Binder substitutions at the surface of a plasmid stabilization protein

The surface that the binder covers is mostly helical, with a short strand and a loop alongside, and it mixes hydrophobic side chains with polar and charged ones. It belongs to the target, a plasmid stabilization protein from the Bacteroidota/Chlorobiota group. The binder, a 94-residue minibinder, meets it mainly through its first and third helices.

Target sequence: MENGYKILWTDHALEELAETYDYLESNFSSKELRKLSREIASTLDITSMDPEIHPTADGFENIRRVVILTYNTLYYQIEGESIIILSFFSNRQNPDKRSF

Starting binder sequence: PSRKEMIKALVEYLEDVMEILYDLVALFVSFSPLSDEEAKRLVEEGNRLLKEFKKEIREILAKSEGTDEDFEKVRSLARSYTKKYFSLLREVFR

Structure prediction before any mutation:
Amino acid sequence: MENGYKILWTDHALEELAETYDYLESNFSSKELRKLSREIASTLDITSMDPEIHPTADGFENIRRVVILTYNTLYYQIEGESIIILSFFSNRQNPDKRSF
Amino acid sequence: PSRKEMIKALVEYLEDVMEILYDLVALFVSFSPLSDEEAKRLVEEGNRLLKEFKKEIREILAKSEGTDEDFEKVRSLARSYTKKYFSLLREVFR
């Protein structure tokens, strides 16, 4: 609770999150949105308590990744006592479109 | 389903979406390095936005016969508040 890492989101990651919510709202029920939100919350809880639990992204030593509900990959780095969310990437996109 | 039933279902759906966005604000604040005072302000602003949205969308619904204009009104309102919520999320992180 008090001992977890703080979590910060870049503007880019927030834009990708907004795009994902817009896509789901346009194409699926609110149940899918609620499911995504719960899985994000669970993933952030686990990651804040154990930031090294998820593997590093291929080709990076300091960026880690975790897949959320098969649809998205959360990319983050650890800086001091904080976790910086770099991207909330849609797995339907070409990996070459990652901003980092 | 009748057009009136369809717009009611859309309104209920959009209220659910906005509740999810409000919960997202509270979630992000809970992990943030914000002071307790700043965290409280942002969560209270998120709750104020939710209450305003529900009031406005229900007023549209109460007067609606399910015209295409009414469907666009409720969707436009939801898009406006979605933008407000993501702006609020950006305030959490600057």
């Amino acid at each position: 609770m008090e001992n977890g890492y703080k979590i910060l989101w870049t503007d880019h990651a927030l834009e990708e999150l907004a795009e994902t919510y817009d896509y789901l709202e346009s194409n699926f029920s609110s149940k899918e949105l609620r499911k995504l939100s719960r899985e994000i919350a669970s993933t952030l809880d686990i990651t804040s308590m154990d930031p090294e639990i998820h593997p590093t992204a291929d080709g990076f030593e300091n960026i880690r990744r975790v897949v959320i509900l098969t649809y998205n990959t959360l990319y983050y780095q650890i800086e001091g006592e904080s976790i910086i969310i770099l991207s909330f990437f849609s797995n339907r996109q070409n990996p070459d479109k990652r901003s980092f | 389903p009748s057009r009136k039933e369809m717009i009611k279902a859309l309104v209920e759906y959009l209220e659910d979406v906005m509740e999810i966005l409000y919960d997202l604000v509270a979630l992000f604040v809970s992990f943030s390095p914000l002071s307790d005072e700043e965290a409280k302000r942002l969560v209270e602003e998120g709750n104020r936005l939710l209450k305003e949205f529900k009031k406005e969308i229900r007023e549209i619904l109460a007067k609606s016969e399910g015209t295409d204009e009414d469907f666009e009104k409720v969707r436009s309102l939801a898009r406006s508040y979605t933008k407000k919520y993501f702006s609020l999320l950006r305030e959490v992180f600057r």

All structures and binding effects described here are computed, and none has been measured. Each step makes one or more substitutions in the reference, meaning the best binder so far, and is judged against it. The starting binder is the first reference.

Step 1. F31W enlarges a ring at the end of binder helix 1. F31 lies against target I7, L44, D45 and S48, and its backbone hydrogen bonds to that of I7. The predicted effect is neutral, and the reference keeps F31. Tryptophan preserves the backbone bond, reaches target I40 and A41 and hydrogen bonds to D45, but leaves S48. The cost of fitting a larger ring may offset the added contacts.

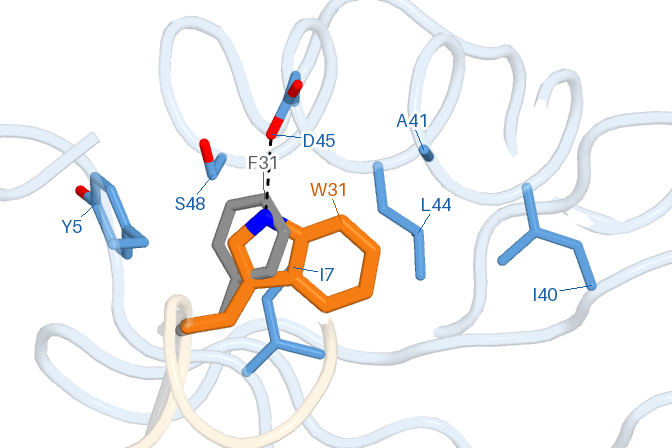
F31W, with the old side chain in gray, the new one in orange, and target residues including I7, L44 and D45 in blue. The close-ups each come from a single predicted structure, whose polar contacts are dashed; only those that persist from model to model count as bonds in the text.

Step 2. F86M puts a flexible chain in binder helix 3, where F86 rests on target L17 and A18. The result is a large predicted loss, and F86 stays. The variant cannot be placed reliably on the target, so its contacts are unknown. One possibility is that this patch needs the broad, rigid face of a ring.

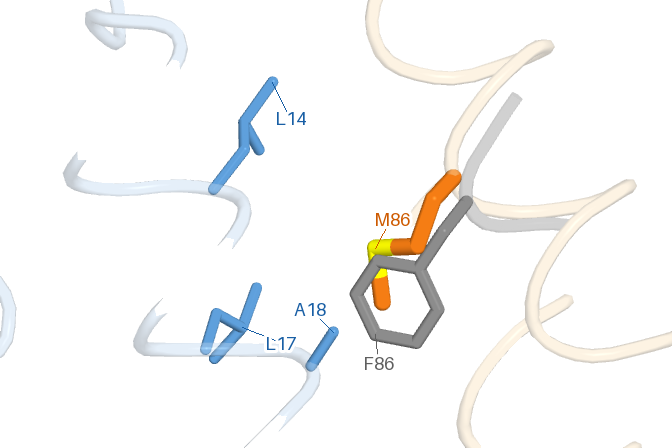
F86M beside target L14, L17 and A18.

Step 3. F28Y and F31L alter helix 1 together. Binder F28 touches target W9, L14 and L17, while binder F31 meets target I7, L44, D45 and S48. The pair underperforms badly in silico and is dropped. No dependable model of the complex emerges. A hydroxyl among nonpolar groups at 28 could be costly, as could the missing ring at 31, but their effects cannot be separated.

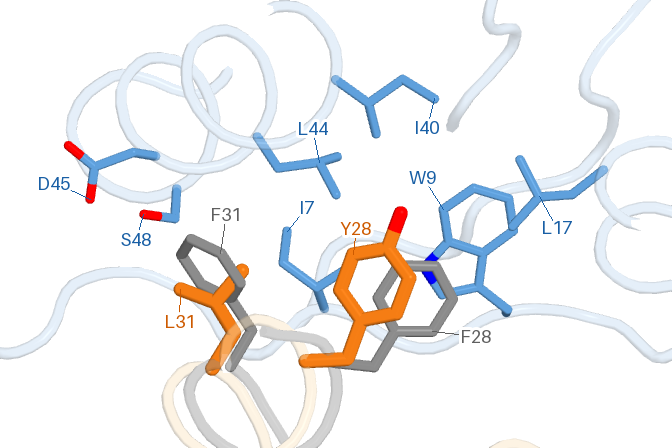
F28Y and F31L among target I7, W9, L17, L44 and D45.

Step 4. L27V shortens a helix 1 side chain that contacts target A41. The computed ranking hardly moves, so L27 remains. Valine still reaches A41, which suggests that a modest aliphatic group is enough here.

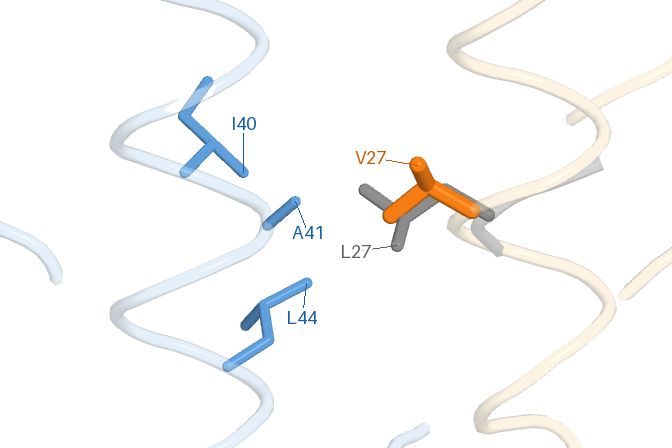
L27V near target I40, A41 and L44.

Step 5. F31H brings a smaller, polar ring to the place where phenylalanine touches target I7, L44, D45 and S48. The substitution is predicted to stabilize the complex and enters the reference. Histidine gives up S48 but keeps the other contacts, including the backbone bond to I7, and adds a hydrogen bond to D45. Binder L27 also reaches target L44. A compact ring that pairs with the carboxylate probably suits this partly polar site.

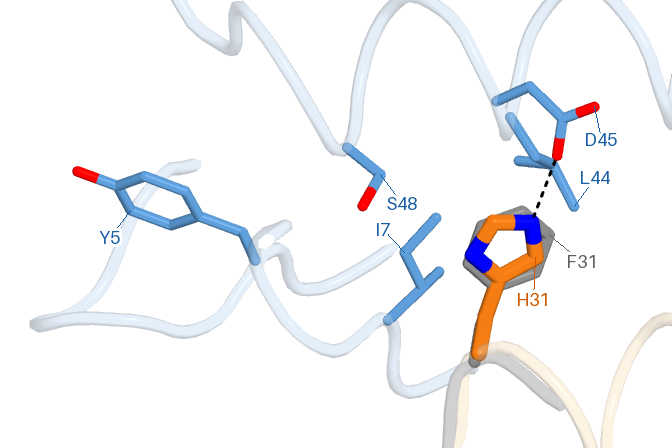
F31H with target I7, L44, D45 and S48.

Step 6. L27F introduces an aromatic ring where leucine now sits against target A41 and L44. The predicted effect is strongly negative, and leucine is retained. Phenylalanine keeps both partners and adds target D45, but binder F28 loses target L14 and binder H31 loses target L44. The ring seems to gain its contact by displacing its neighbors.

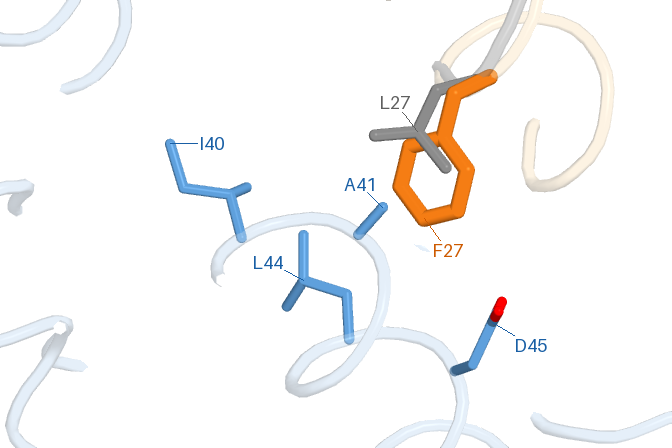
L27F alongside target A41, L44 and D45.

Step 7. F86L exchanges a ring for a branched aliphatic chain. In the current reference, F86 covers target L17, A18 and Y21. This variant underperforms in silico and is set aside. Leucine touches only A18, and elsewhere binder V17 parts from target L33. Hydrophobicity alone appears insufficient when the side chain cannot span the patch.

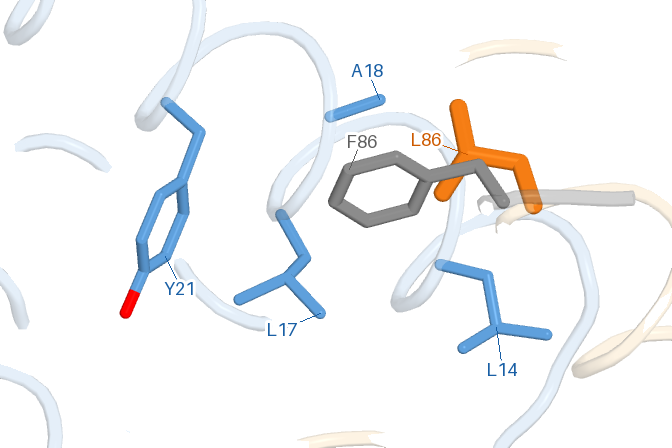
F86L facing target L17, A18 and Y21.

Step 8. H31Y lengthens the ring that contacts target I7 and L44 and hydrogen bonds to D45. A predicted loss follows, so H31 stays. Tyrosine keeps those contacts, adds target S48 and also bonds to the backbone of D45. However, binder L27 loses target L44 and binder P33 loses target K6. The longer side chain may disturb nearby packing by more than its hydrogen bonding repays.

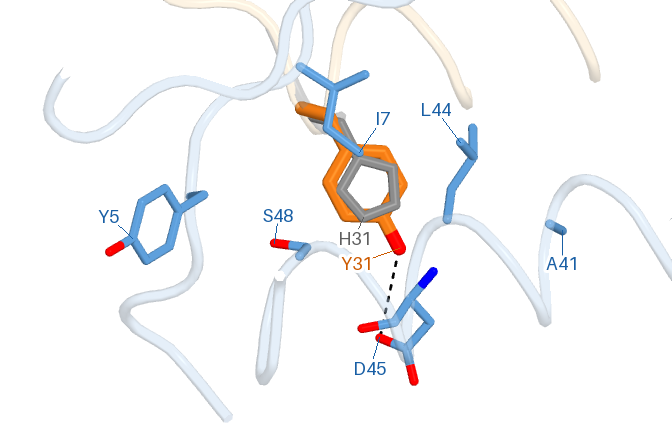
H31Y with target I7, L44, D45 and S48.

Step 9. F28W enlarges the binder ring that meets target W9, L14 and L17, while F86V removes the one lying on target L17, A18 and Y21. Together they are predicted to destabilize the complex severely, and neither is kept. The bound arrangement is too uncertain to interpret. Trouble at 86 would agree with steps 2 and 7, although crowding at 28 could also contribute.

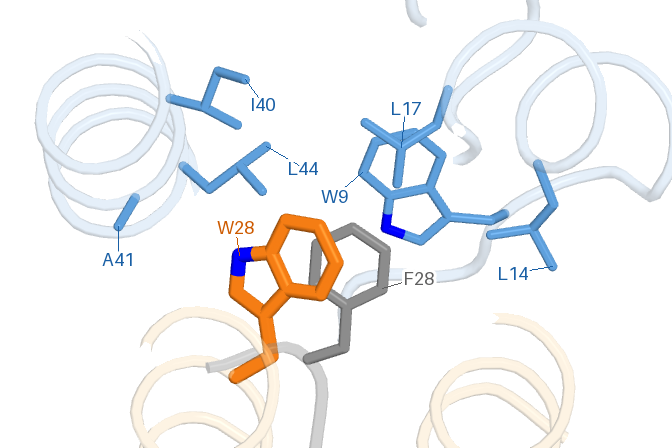
F28W among target W9, L14, L17 and L44.

Step 10. L27Y places a phenol where leucine touches target A41 and L44. The variant underperforms by a wide margin in silico, leaving the reference unchanged. Tyrosine hydrogen bonds to the backbone of target A41 and to the backbone and side chain of D45. Meanwhile binder F28 shifts from target L14 and L17 to I7 and L44, and binder H31 loses target L44. As in step 6, bulk at 27 apparently pushes neighboring rings out of place.

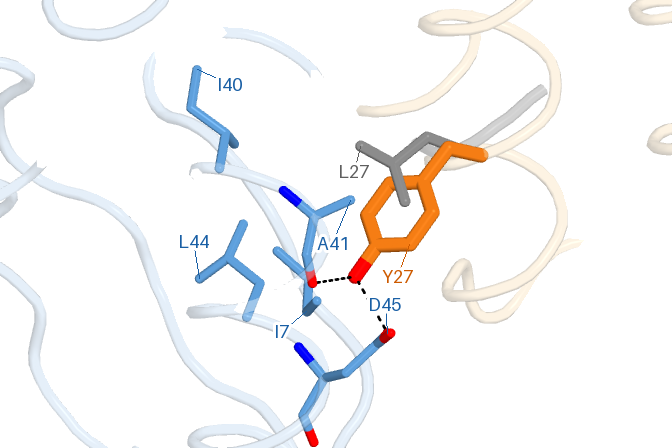
L27Y near target A41, L44 and D45.

Step 11. S32D adds a negative charge to the binder loop after helix 1, where serine only grazes target K6 and I7. The predicted loss is large, and serine is kept. With no trustworthy placement of the binder, contacts cannot explain the result. Aspartate might distort the loop next to the backbone bond between binder H31 and target I7.

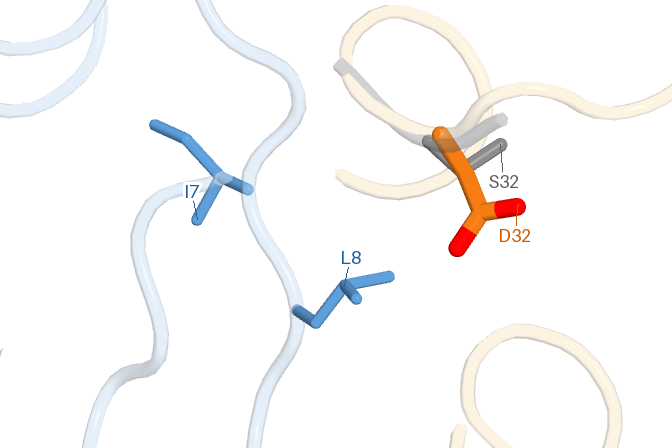
S32D beside target I7 and L8.

Step 12. D16Q neutralizes a helix 1 residue that forms a salt bridge with target R34, and F93L removes a helix 3 ring that rests on target L8, W9 and L14. Their combined predicted effect is sharply negative, so both are discarded. Binder Q16 hydrogen bonds to target S30 in place of the salt bridge, and binder L93 no longer reaches target L8. Binder F86 and L89 both pick up target L14. The lost charge pair, the reduced cover of the strand, or both may be responsible.

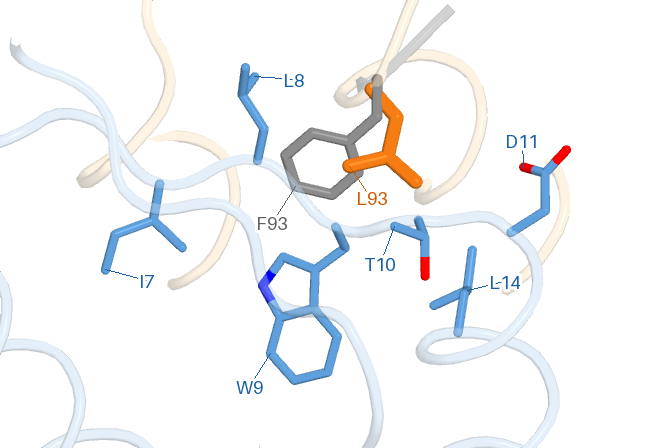
F93L with target L8, W9 and L14.

Step 13. S32D and P33T change adjacent residues of the binder loop. Serine lightly brushes target K6 and I7, and proline lies against target K6 and L8. This pair is predicted to destabilize the complex greatly and is not adopted. It yields no credible bound structure. S32D alone has a similar effect in step 11, so little can be inferred about threonine.

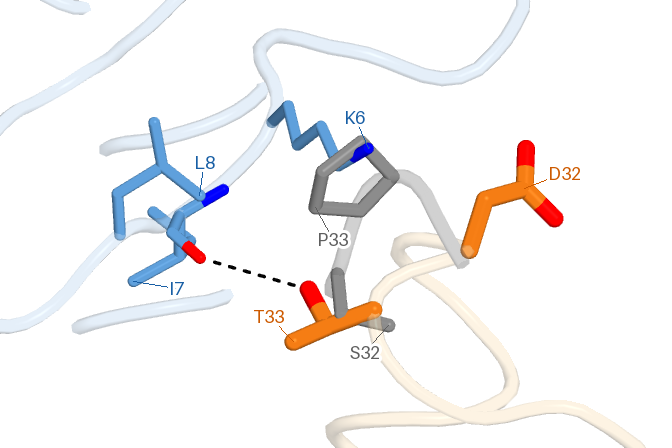
S32D and P33T next to target K6, I7 and L8.

Step 14. L14Y and L89I replace binder leucines at the margins of the interface. Binder L14 scarcely reaches target E25, and binder L89 makes only a glancing contact with target L14. The variant outperforms the reference in silico, and both substitutions are carried forward. Binder Y14 lies against target E25 and hydrogen bonds to it, while binder I89 settles onto target L14. Binder L27 and F28 gain target I40 and L44, respectively, though binder V17 loses target E25. Firmer contact at the margins is a plausible cause, but neither substitution can be credited alone.

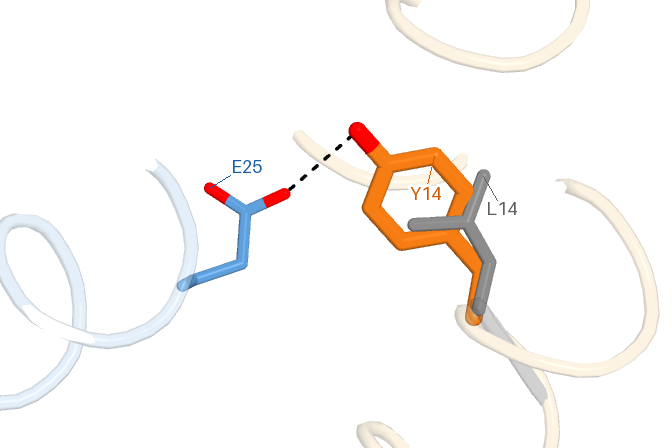
Binder substitution L14Y beside target E25.

Step 15. D16R and H31R put arginines into helix 1. In this reference, binder D16 hydrogen bonds to target S30, while binder H31 touches target L44 and bonds to D45 and the backbone of I7. The outcome is a heavy predicted loss, and the reference stands. Binder R16 hardly meets target S30. Binder R31 forms a salt bridge with target D45 but gives up the backbone bond and the ring's packing, and binder L27 loses target I40 and L44. A charge pair may be a poor exchange for that close fit, although either arginine could cause the loss.

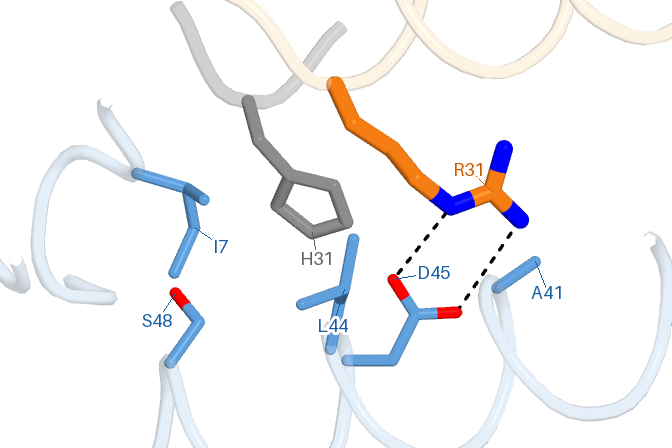
H31R with target I7, L44 and D45.

Step 16. I89Y sets an aromatic ring where isoleucine contacts target L14. Predicted binding is about the same, and I89 is retained. Tyrosine touches the same residue, while binder L27, F28 and F86 lose target I40, L44 and Y21, respectively. Position 89 seems tolerant of size, though the contacts do not show why those losses cost so little.

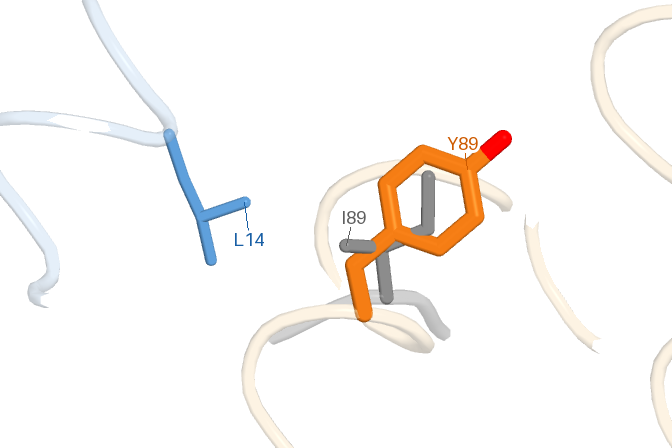
I89Y next to target L14.

Step 17. F86W broadens the ring that spans target L17, A18 and Y21. This brings a predicted gain, and W86 joins the reference. Tryptophan has the same partners, so its advantage may lie in covering them more fully, consistent with the losses for methionine and leucine. Elsewhere, binder E19 gains a salt bridge with target R34, binder Y14 leaves target E25, and binder L27 leaves target I40.

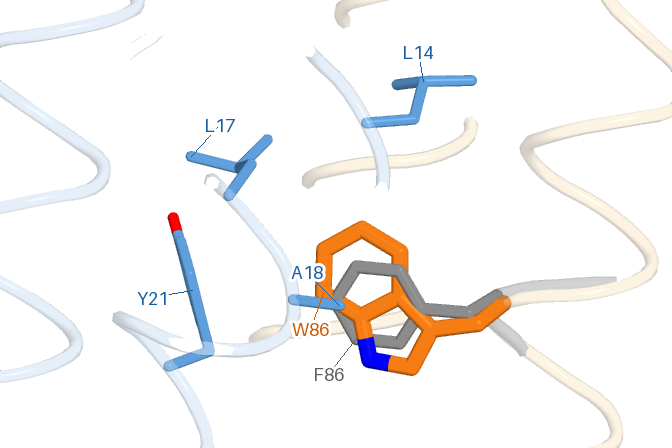
F86W facing target L17, A18 and Y21.

Step 18. F93Y adds a hydroxyl to the ring lying on target L8, W9 and L14. The variant performs much like the reference in silico, so F93 stays. Tyrosine keeps the same partners, suggesting that the ring does the work and the hydroxyl is merely accommodated.

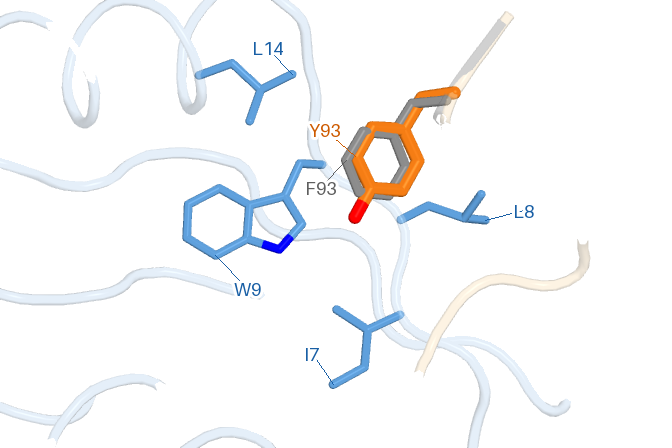
F93Y with target L8, W9 and L14.

The best design overall is the reference established in step 17. It carries L14Y, F31H, F86W and L89I, far outperforms the starting binder in silico, and has a confidently predicted interface.

Final binder sequence: PSRKEMIKALVEYYEDVMEILYDLVALFVSHSPLSDEEAKRLVEEGNRLLKEFKKEIREILAKSEGTDEDFEKVRSLARSYTKKYWSLIREVFR

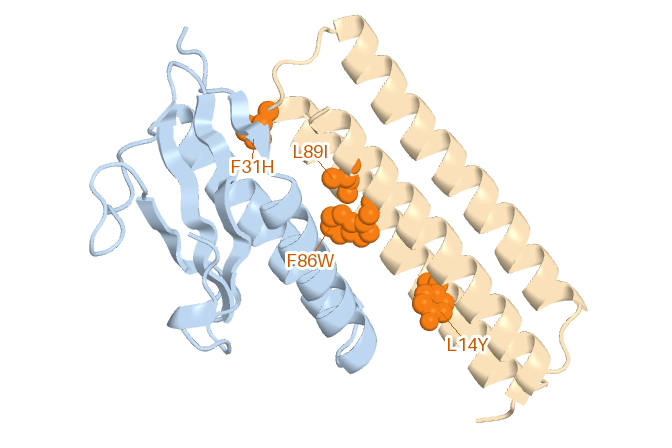
The final complex, with the target in pale blue, the binder in pale orange, and side chains that differ from the start as orange spheres.

Against this target, the predictions favor a core of aromatic side chains. Binder position 86 does best with a broad ring over target L17, A18 and Y21, with tryptophan ahead of phenylalanine and both ahead of leucine or methionine. Binder F28 covers target W9, L14, L17 and L44, and is best left in place, although its replacements appear only in paired substitutions. Position 93 accepts phenylalanine or tyrosine against target L8, W9 and L14, and position 89 accepts isoleucine or tyrosine against target L14.

Beside that core, the predictions favor compact residues. Histidine at binder position 31 combines a backbone bond to target I7 with a hydrogen bond to D45, and position 27 suits leucine or valine near target A41. Earlier in helix 1, the final model has binder Y13, V17, I20 and L24 covering the target from Y21 to R34, with acidic binder D16 and E19 paired to R34.

The predictions argue against aromatic bulk at binder position 27, aspartate at 32 and loss of the ring at 86. Less directly, they also discourage removing the acid at 16 or the rings at 31 and 93. They favor an added hydrogen bond or salt bridge chiefly when the surrounding packing survives it.